A minibinder for a hydrolase from Halobacteriovorax marinus

A site that offers both backbone and side chains poses two chemical problems at once. Its amides and carbonyls need hydrogen-bond partners to replace the water they lose on binding, while its side chains call for a complementary shape and polarity. The target here, a hydrolase from Halobacteriovorax marinus, presents such a site, with β-strands lying beside a helical surface. All structures and binding effects described here are computed predictions, not measurements.

Target sequence: MDGTLIDTELHHAKALRRTLDHFNVERDSSSEDLKKRFQGVADDKVFEFYKKELNTSVQKFLEIKNQKVIDIIDSEKEIITKEIRNLLQSLKLMGLRISLITASERKVTEFILQKEKVKELFDLVLTREDSTETKPSPRPYLDALNFYKITTKEAFIFEDSPTGLEAARASEIPFAKVTWFSNRA

Starting design: MSDDDDDGLLELVPALALAKEVAEFLRKFFEDEGPDDVEEVVVKLKEIMAKLKKKGGSPNPDLVIAIA

Computed backbone of the complex, before any changes:
Amino acid sequence: MDGTLIDTELHHAKALRRTLDHFNVERDSSSEDLKKRFQGVADDKVFEFYKKELNTSVQKFLEIKNQKVIDIIDSEKEIITKEIRNLLQSLKLMGLRISLITASERKVTEFILQKEKVKELFDLVLTREDSTETKPSPRPYLDALNFYKITTKEAFIFEDSPTGLEAARASEIPFAKVTWFSNRA
Amino acid sequence: MSDDDDDGLLELVPALALAKEVAEFLRKFFEDEGPDDVEEVVVKLKEIMAKLKKKGGSPNPDLVIAIA
Repeated sequence: MDGTLIDTELHHAKALRRTLDHFNVERDSSSEDLKKRFQGVADDKVFEFYKKELNTSVQKFLEIKNQKVIDIIDSEKEIITKEIRNLLQSLKLMGLRISLITASERKVTEFILQKEKVKELFDLVLTREDSTETKPSPRPYLDALNFYKITTKEAFIFEDSPTGLEAARASEIPFAKVTWFSNRA
Repeated sequence: MSDDDDDGLLELVPALALAKEVAEFLRKFFEDEGPDDVEEVVVKLKEIMAKLKKKGGSPNPDLVIAIA
């Protein structure tokens, strides 16, 4: 989702900085440094990295971060570009099934899909909560194959993140690295 | 069936065979980090699907696109 469907890695990094501030974590990391370090990483793994300093439960950390992400994104007019909307619609018109496989939490994911009115374009949405393991484990992608009762040769992955590309490679599903939002530098 | 019509033989190719062909073409297309523009991806996909339909591909292949 983030970095592939929508240009939101910085929104997540800003939310993470605000969440760390909420819990008085004073590490001198900019939102840009947090973006570079944690893009594509599930938030419960980010919690584990800061666990010694947070003095809170993972559940409370996720609750606070999810709300800060939602608040930042809710202030945006539109986060899915017309080009991405056309891609999704074109895939549906071609008779292809579309799955969203994200390391993001369901609350954030569902908020975005509803706000942008694209939820019905996806035949499957798997979030962090849906798999026993997160990227770079291939588990999220293998869970999608099991849902559809298909082989690795009947799917194709678009991925942008280092952890996601490792997961895709380990799944043995054909994939492409996409740079739709990263080549703008 | 005429060359201008795409209705008559689209169901003759097994869905699995079509899915593999689309997946393989997409892998080759993106091997060198293909176009940065999403619209070029859409144009190319339409061209692939049109060519595969003329070879008797299904209009509804059992191919799943996973977006990260």

The binder has 68 residues. In the starting model, its C-terminal strand, L63 to I67, runs between two target strands, forming backbone hydrogen bonds with R97, S99 and I101 on one side and with E154, F156 and F158 on the other. The binder's first helix lies against target K153, E154, F156 and P174, and its second follows the target surface from E83 to M94. Each variant carries one mutation and is compared with the working design, the best design up to that point.

The predicted affinity conferred by A66→E trails that of the working design. In the binder's strand, alanine rests against target Y141 and I157 while its backbone pairs with F156 and F158. The glutamate variant cannot be placed reliably on the target, so its contacts are unknown. A likely cause is the cost of stripping water from a carboxylate in largely nonpolar surroundings.

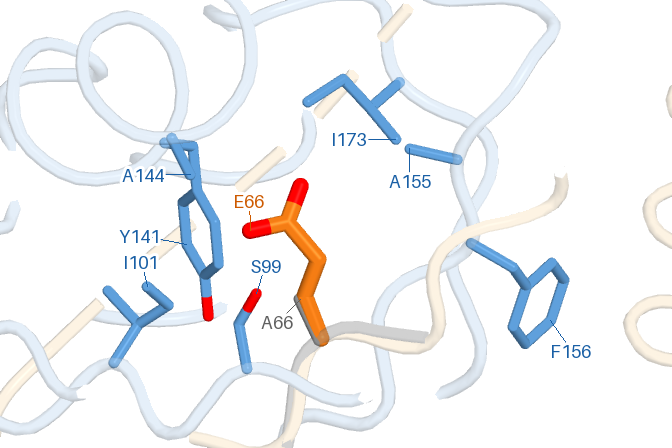
A66→E is shown near target Y141, I101 and F156, with the old side chain gray, the new one orange and target residues blue. Dashes in these pictures mark polar contacts in a single prediction; a bond that most other predictions lack is treated as absent in the text.

A68→Y in the binder is expected to lower affinity for the target. The terminal alanine touches target E159 and makes backbone hydrogen bonds with M1 and F158. With tyrosine, no dependable binding geometry emerges. A residue held by its backbone on both sides may have little freedom to make room for a ring.

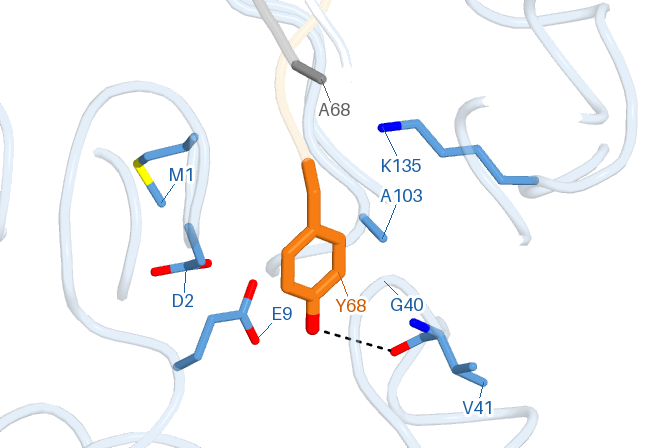
A68→Y is shown with target M1, D2, E9 and K135.

With V42→I, the modelled complex seems just as tightly bound. Valine, in the binder's second helix, contacts target L87, and isoleucine keeps that contact while also reaching N86. The extra carbon apparently fits without adding much, and the working design keeps valine.

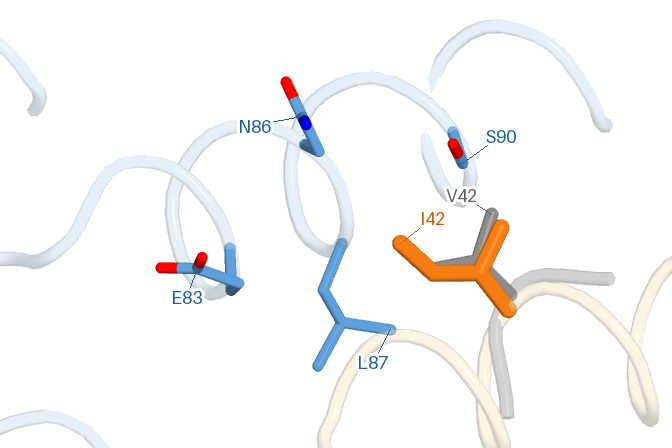
V42→I is shown beside target N86, L87 and S90.

The affinity computed for I67→Y falls below that of the working design. Isoleucine nestles against target T4, L5 and I98, and its backbone bonds to S99 and I101. The variant's placement is uncertain. Tyrosine is longer, flatter and more polar at its tip, and probably fits poorly where a branched aliphatic group sits.

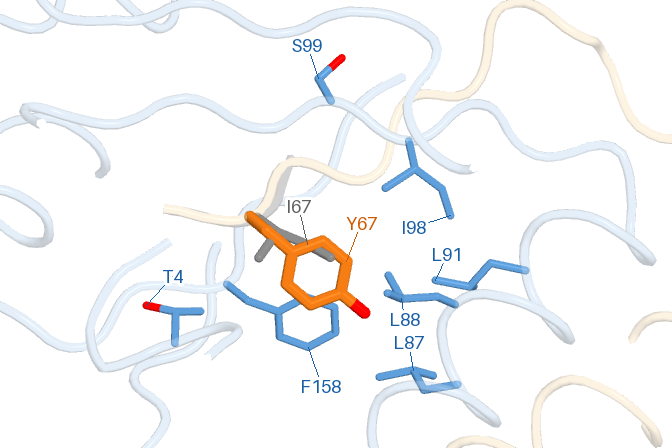
I67→Y is shown among target T4, L88, I98 and F158.

V41→P is predicted to weaken the binder's hold on the target. Valine only grazes target L87 and W180 at this stage, yet the proline variant has no well-defined bound arrangement. The backbone may matter more here than those light contacts: proline lacks an amide hydrogen, and at this position within the second helix it could distort the turn.

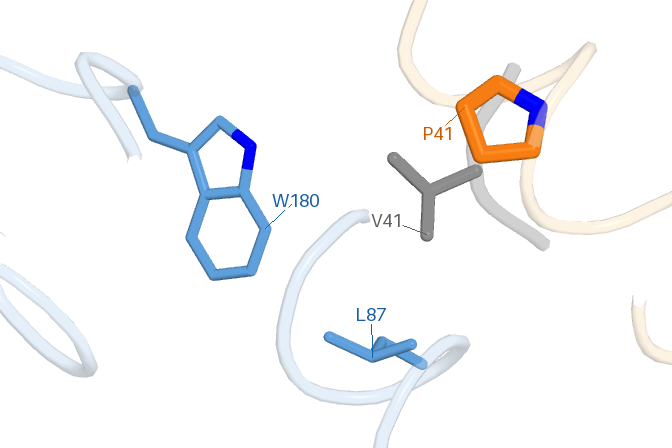
V41→P, laid onto the earlier design's pose, is shown with target L87 and W180.

With V38→W, the predicted complex seems more loosely bound. Near the start of the binder's second helix, valine fits against target E83, I84, L87 and W180. The model gives no trustworthy position for the tryptophan variant. Since a small side chain already reaches all these neighbors, an indole probably crowds them.

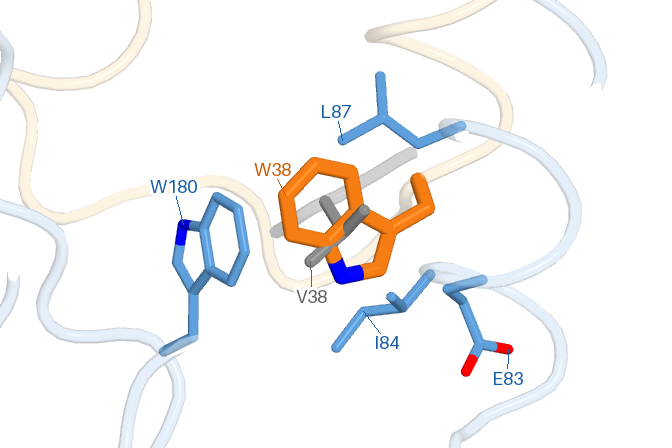
V38→W is shown with target E83, I84, L87 and W180.

The predicted affinity conferred by A66→I exceeds that of the working design. Isoleucine preserves the backbone bonds to target F156 and F158 and the packing against Y141 and I157, and it also reaches I101. Elsewhere, binder A68 gains a backbone hydrogen bond to target T4 and a contact with Y141, and binder P35 meets target V178, although binder E39 loses its hydrogen bond to target N86. Set beside the glutamate result, this suggests that position 66 has spare room that rewards nonpolar bulk. The variant becomes the working design.

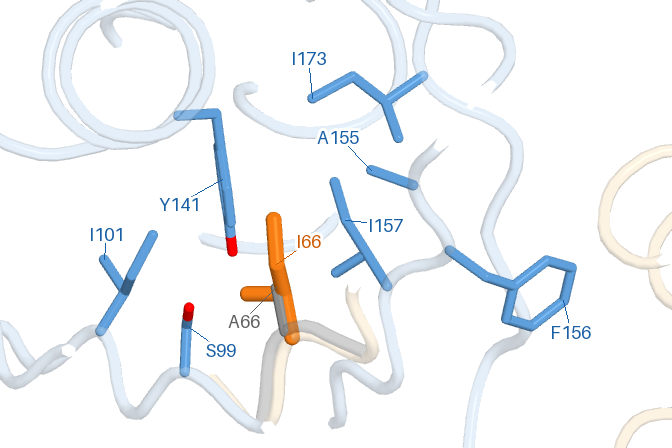
A66→I is shown among target I101, Y141 and I157.

R27→K in the binder is expected to leave affinity intact. Both side chains extend from the first helix to lie against target P174. That contact seems not to need arginine's guanidinium group in particular, and with nothing gained, arginine stays.

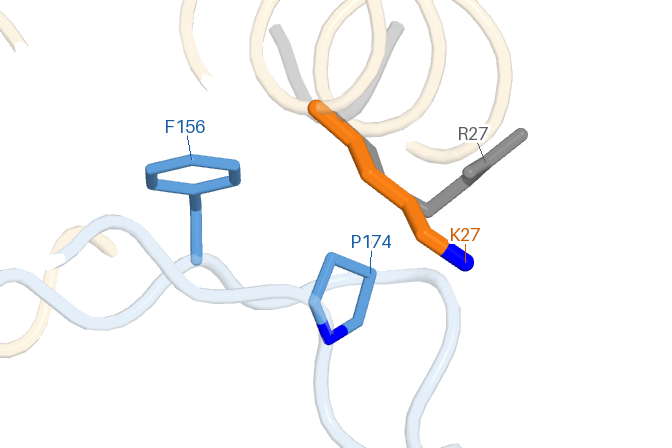
R27→K is shown near target F156 and P174.

With L63→D, the modelled complex seems far more loosely bound. Leucine begins the binder's strand, contacting target L96, E154 and A155 and pairing its backbone with R97. No reliable complex is obtained with aspartate. The mutation plausibly does several kinds of harm, removing nonpolar surface, bringing a negative charge near target E154 and introducing a residue with little preference for β-strands.

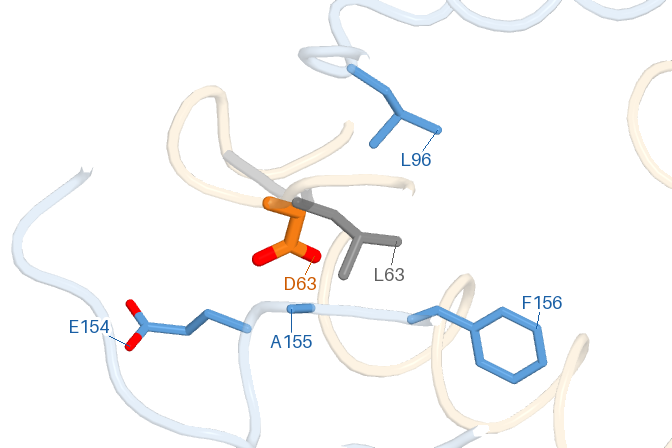
L63→D is shown with target L96, E154 and A155.

The computed affinity with I66→G trails that of the working design. Glycine retains the backbone bonds to target F156 and F158 but gives up the packing against I101, Y141 and I157. Its neighbors lose contacts too: binder V64 with target A155, binder I67 with target L5, and binder A68 its hydrogen bond to target T4. Backbone pairing thus appears to supply only part of this position's value, with the side chain helping to seat the surrounding strand.

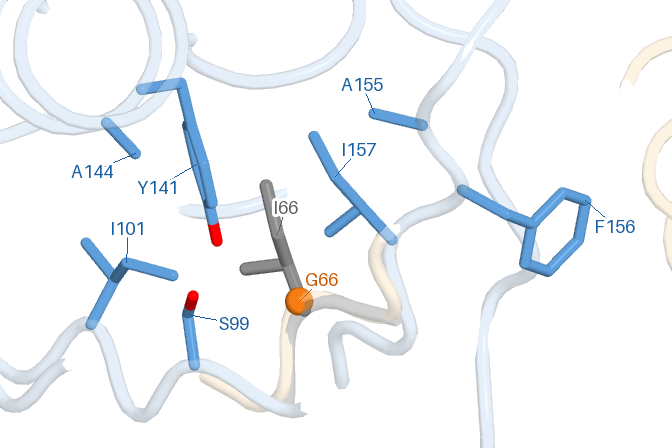
I66→G is shown among target I101, Y141, F156 and I157.

V38→Y is expected to lower affinity sharply. Valine's fit against target E83, I84, L87 and W180 gives way to a complex too uncertain to interpret. Tyrosine and tryptophan both fare poorly here, which supports the inference that the space is too tight for a large aromatic group.

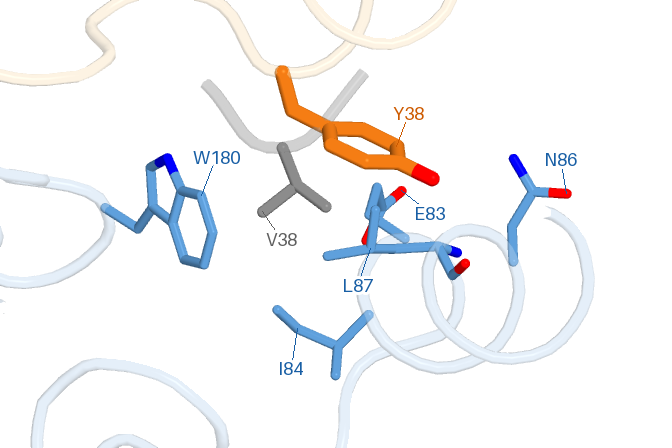
V38→Y, laid onto the earlier design's pose, is shown with target E83, I84, L87 and W180.

With V41→E, the predicted complex seems much less tightly held. In the current working design, valine sits against target L87, F158 and W180, a hydrophobic cluster. The glutamate variant finds no convincing placement, probably because these residues offer no countercharge to a buried carboxylate. Together with the proline result, this points to a need for a nonpolar residue that also maintains the helix's hydrogen bonds.

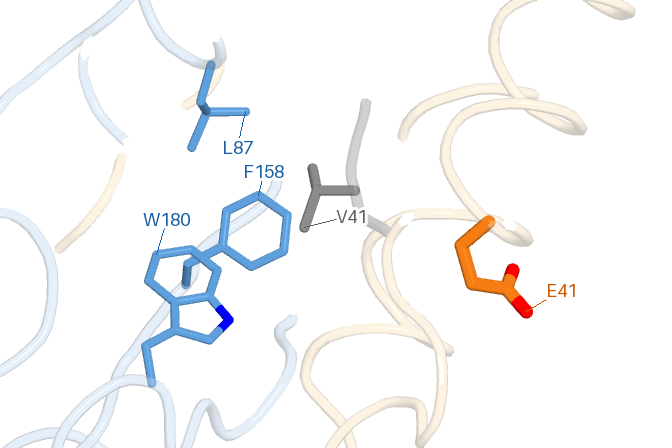
V41→E, laid onto the earlier design's pose, is shown with target L87, F158 and W180.

The affinity predicted for V64→F falls short of the working design's. Like valine, phenylalanine contacts target R97, Y148, I150 and A155 and keeps the backbone bonds to E154 and F156. The only contact lost is elsewhere, between binder P35 and target V178. The ring may shift the binder somewhat, but the local contacts do not explain the result.

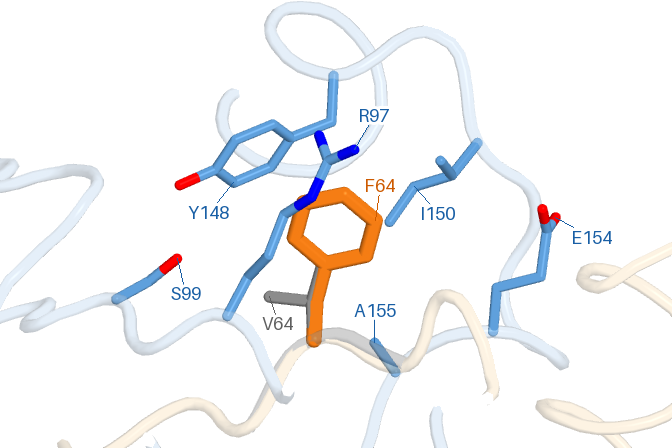
V64→F is shown among target R97, Y148, I150 and A155.

V42→A in the binder is expected to reduce affinity. Valine now rests on target L87 and S90, whereas alanine only brushes these residues and M94. Given that isoleucine makes no clear difference, the position seems to need enough bulk to reach the target helix, and valine already supplies it.

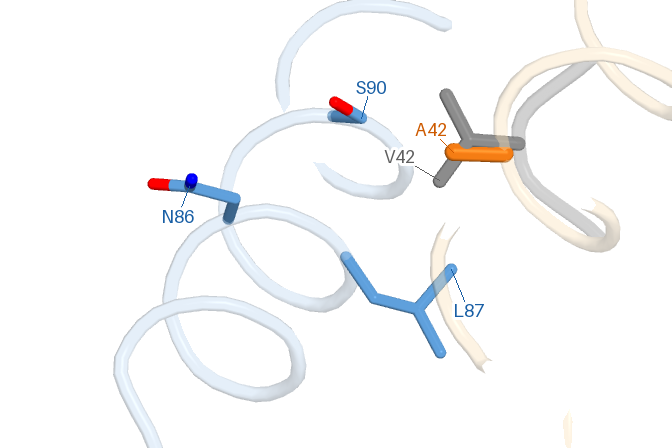
V42→A is shown beside target N86, L87 and S90.

With A23→K, the modelled complex seems far more loosely bound. Alanine, in the binder's first helix, lies just within reach of target K153, A155, F156 and P174. Lysine presses against target K153 and hydrogen-bonds to its backbone, and binder L26 gains a contact with target F158. However, binder L16, K20 and I67 lose their respective contacts with target E154, K153 and L5. The long side chain may prop part of the helix away from the surface, costing more than the new hydrogen bond returns.

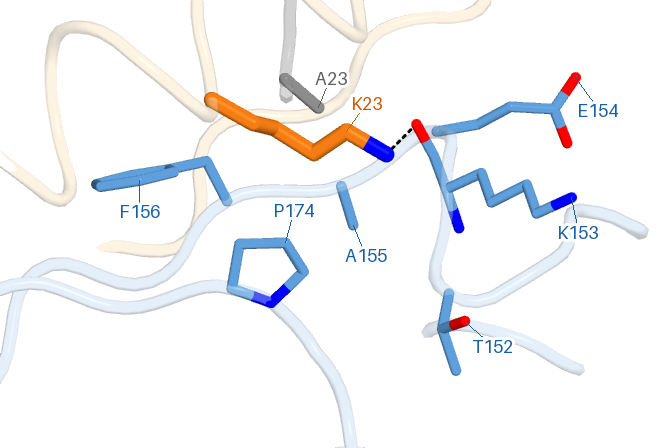
A23→K is shown with target K153, E154, F156 and P174.

The predicted affinity conferred by I65→L roughly equals that of the working design. Leucine keeps the contacts with target L91 and F158 and the backbone bonds to R97 and S99. It no longer touches target L96, and binder V64 parts from target A155, but these losses appear to cost little. Isoleucine is retained.

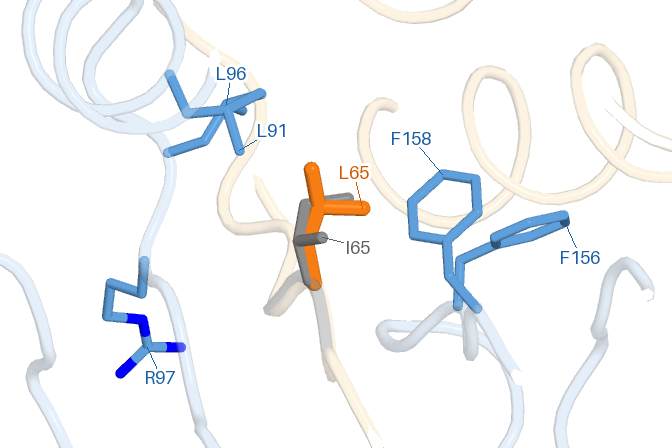
I65→L is shown among target L91, L96 and F158.

V38→P in the binder is expected to raise affinity greatly. Proline meets the same target residues as valine, E83, I84, L87 and W180, and neighboring binder E39 regains its hydrogen bond to target N86. So small a change in contacts may not account for the whole gain. Proline is often favorable in the first turn of a helix, where its missing amide hydrogen is not needed and its ring restricts the backbone. It may therefore preorganize this end of the helix while fitting a space that the aromatics overfill, which would also explain why it fares differently one turn further in, at position 41. The mutation joins I66 in the working design.

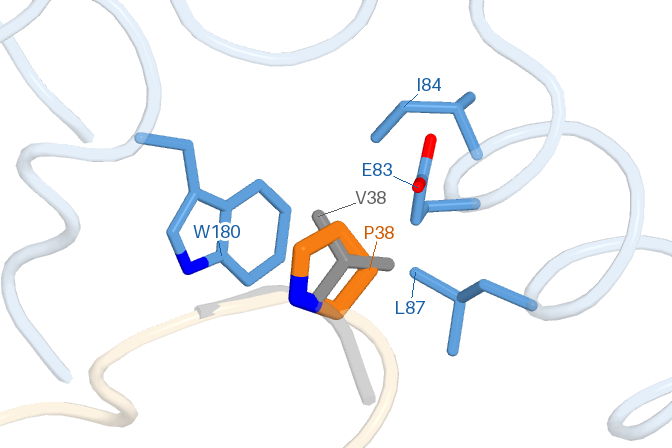
V38→P is shown with target E83, I84, L87 and W180.

With L45→I, the predicted complex seems about as tightly bound. Either isomer extends from the binder's second helix to target M94 and L96, so this patch appears indifferent to where the side chain branches. The working design keeps leucine.

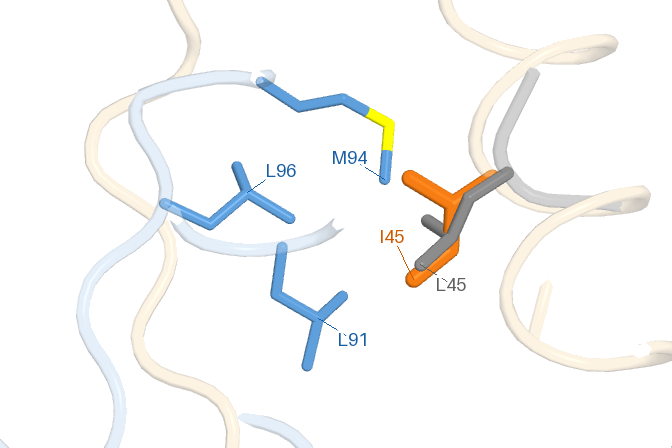
L45→I is shown near target L91, M94 and L96.

The best design overall carries A66→I and V38→P. It is predicted to bind far more tightly than the starting design, and its interface is modelled with confidence.

Final design: MSDDDDDGLLELVPALALAKEVAEFLRKFFEDEGPDDPEEVVVKLKEIMAKLKKKGGSPNPDLVIIIA

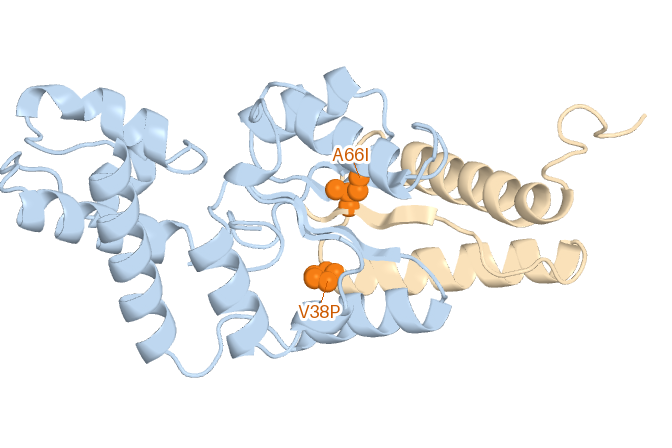
The whole final complex is shown with the target pale blue, the binder pale orange and the side chains changed by V38→P and A66→I as orange spheres.

For this target, the predictions favor a binder strand that pairs its backbone along both edges and carries aliphatic side chains of matched size. On the binder, that means leucine at 63, valine at 64, isoleucine or leucine at 65, and isoleucine at 66 and 67, followed by a small residue at 68. Position 66 does best when it reaches target I101 as well as Y141 and I157. Carboxylates at binder positions 63 and 66, glycine at 66, and the aromatic rings tried at 64, 67 and 68 are all disfavored.

In the binder's second helix, the predictions favor proline at 38, valine at 41 against target L87, F158 and W180, valine or isoleucine at 42, and leucine or isoleucine at 45. They argue against large aromatics at 38, proline or glutamate at 41, and trimming 42 to alanine. The first helix accepts arginine or lysine at 27, but does much better with a small alanine than with lysine at 23, where it passes close to the target.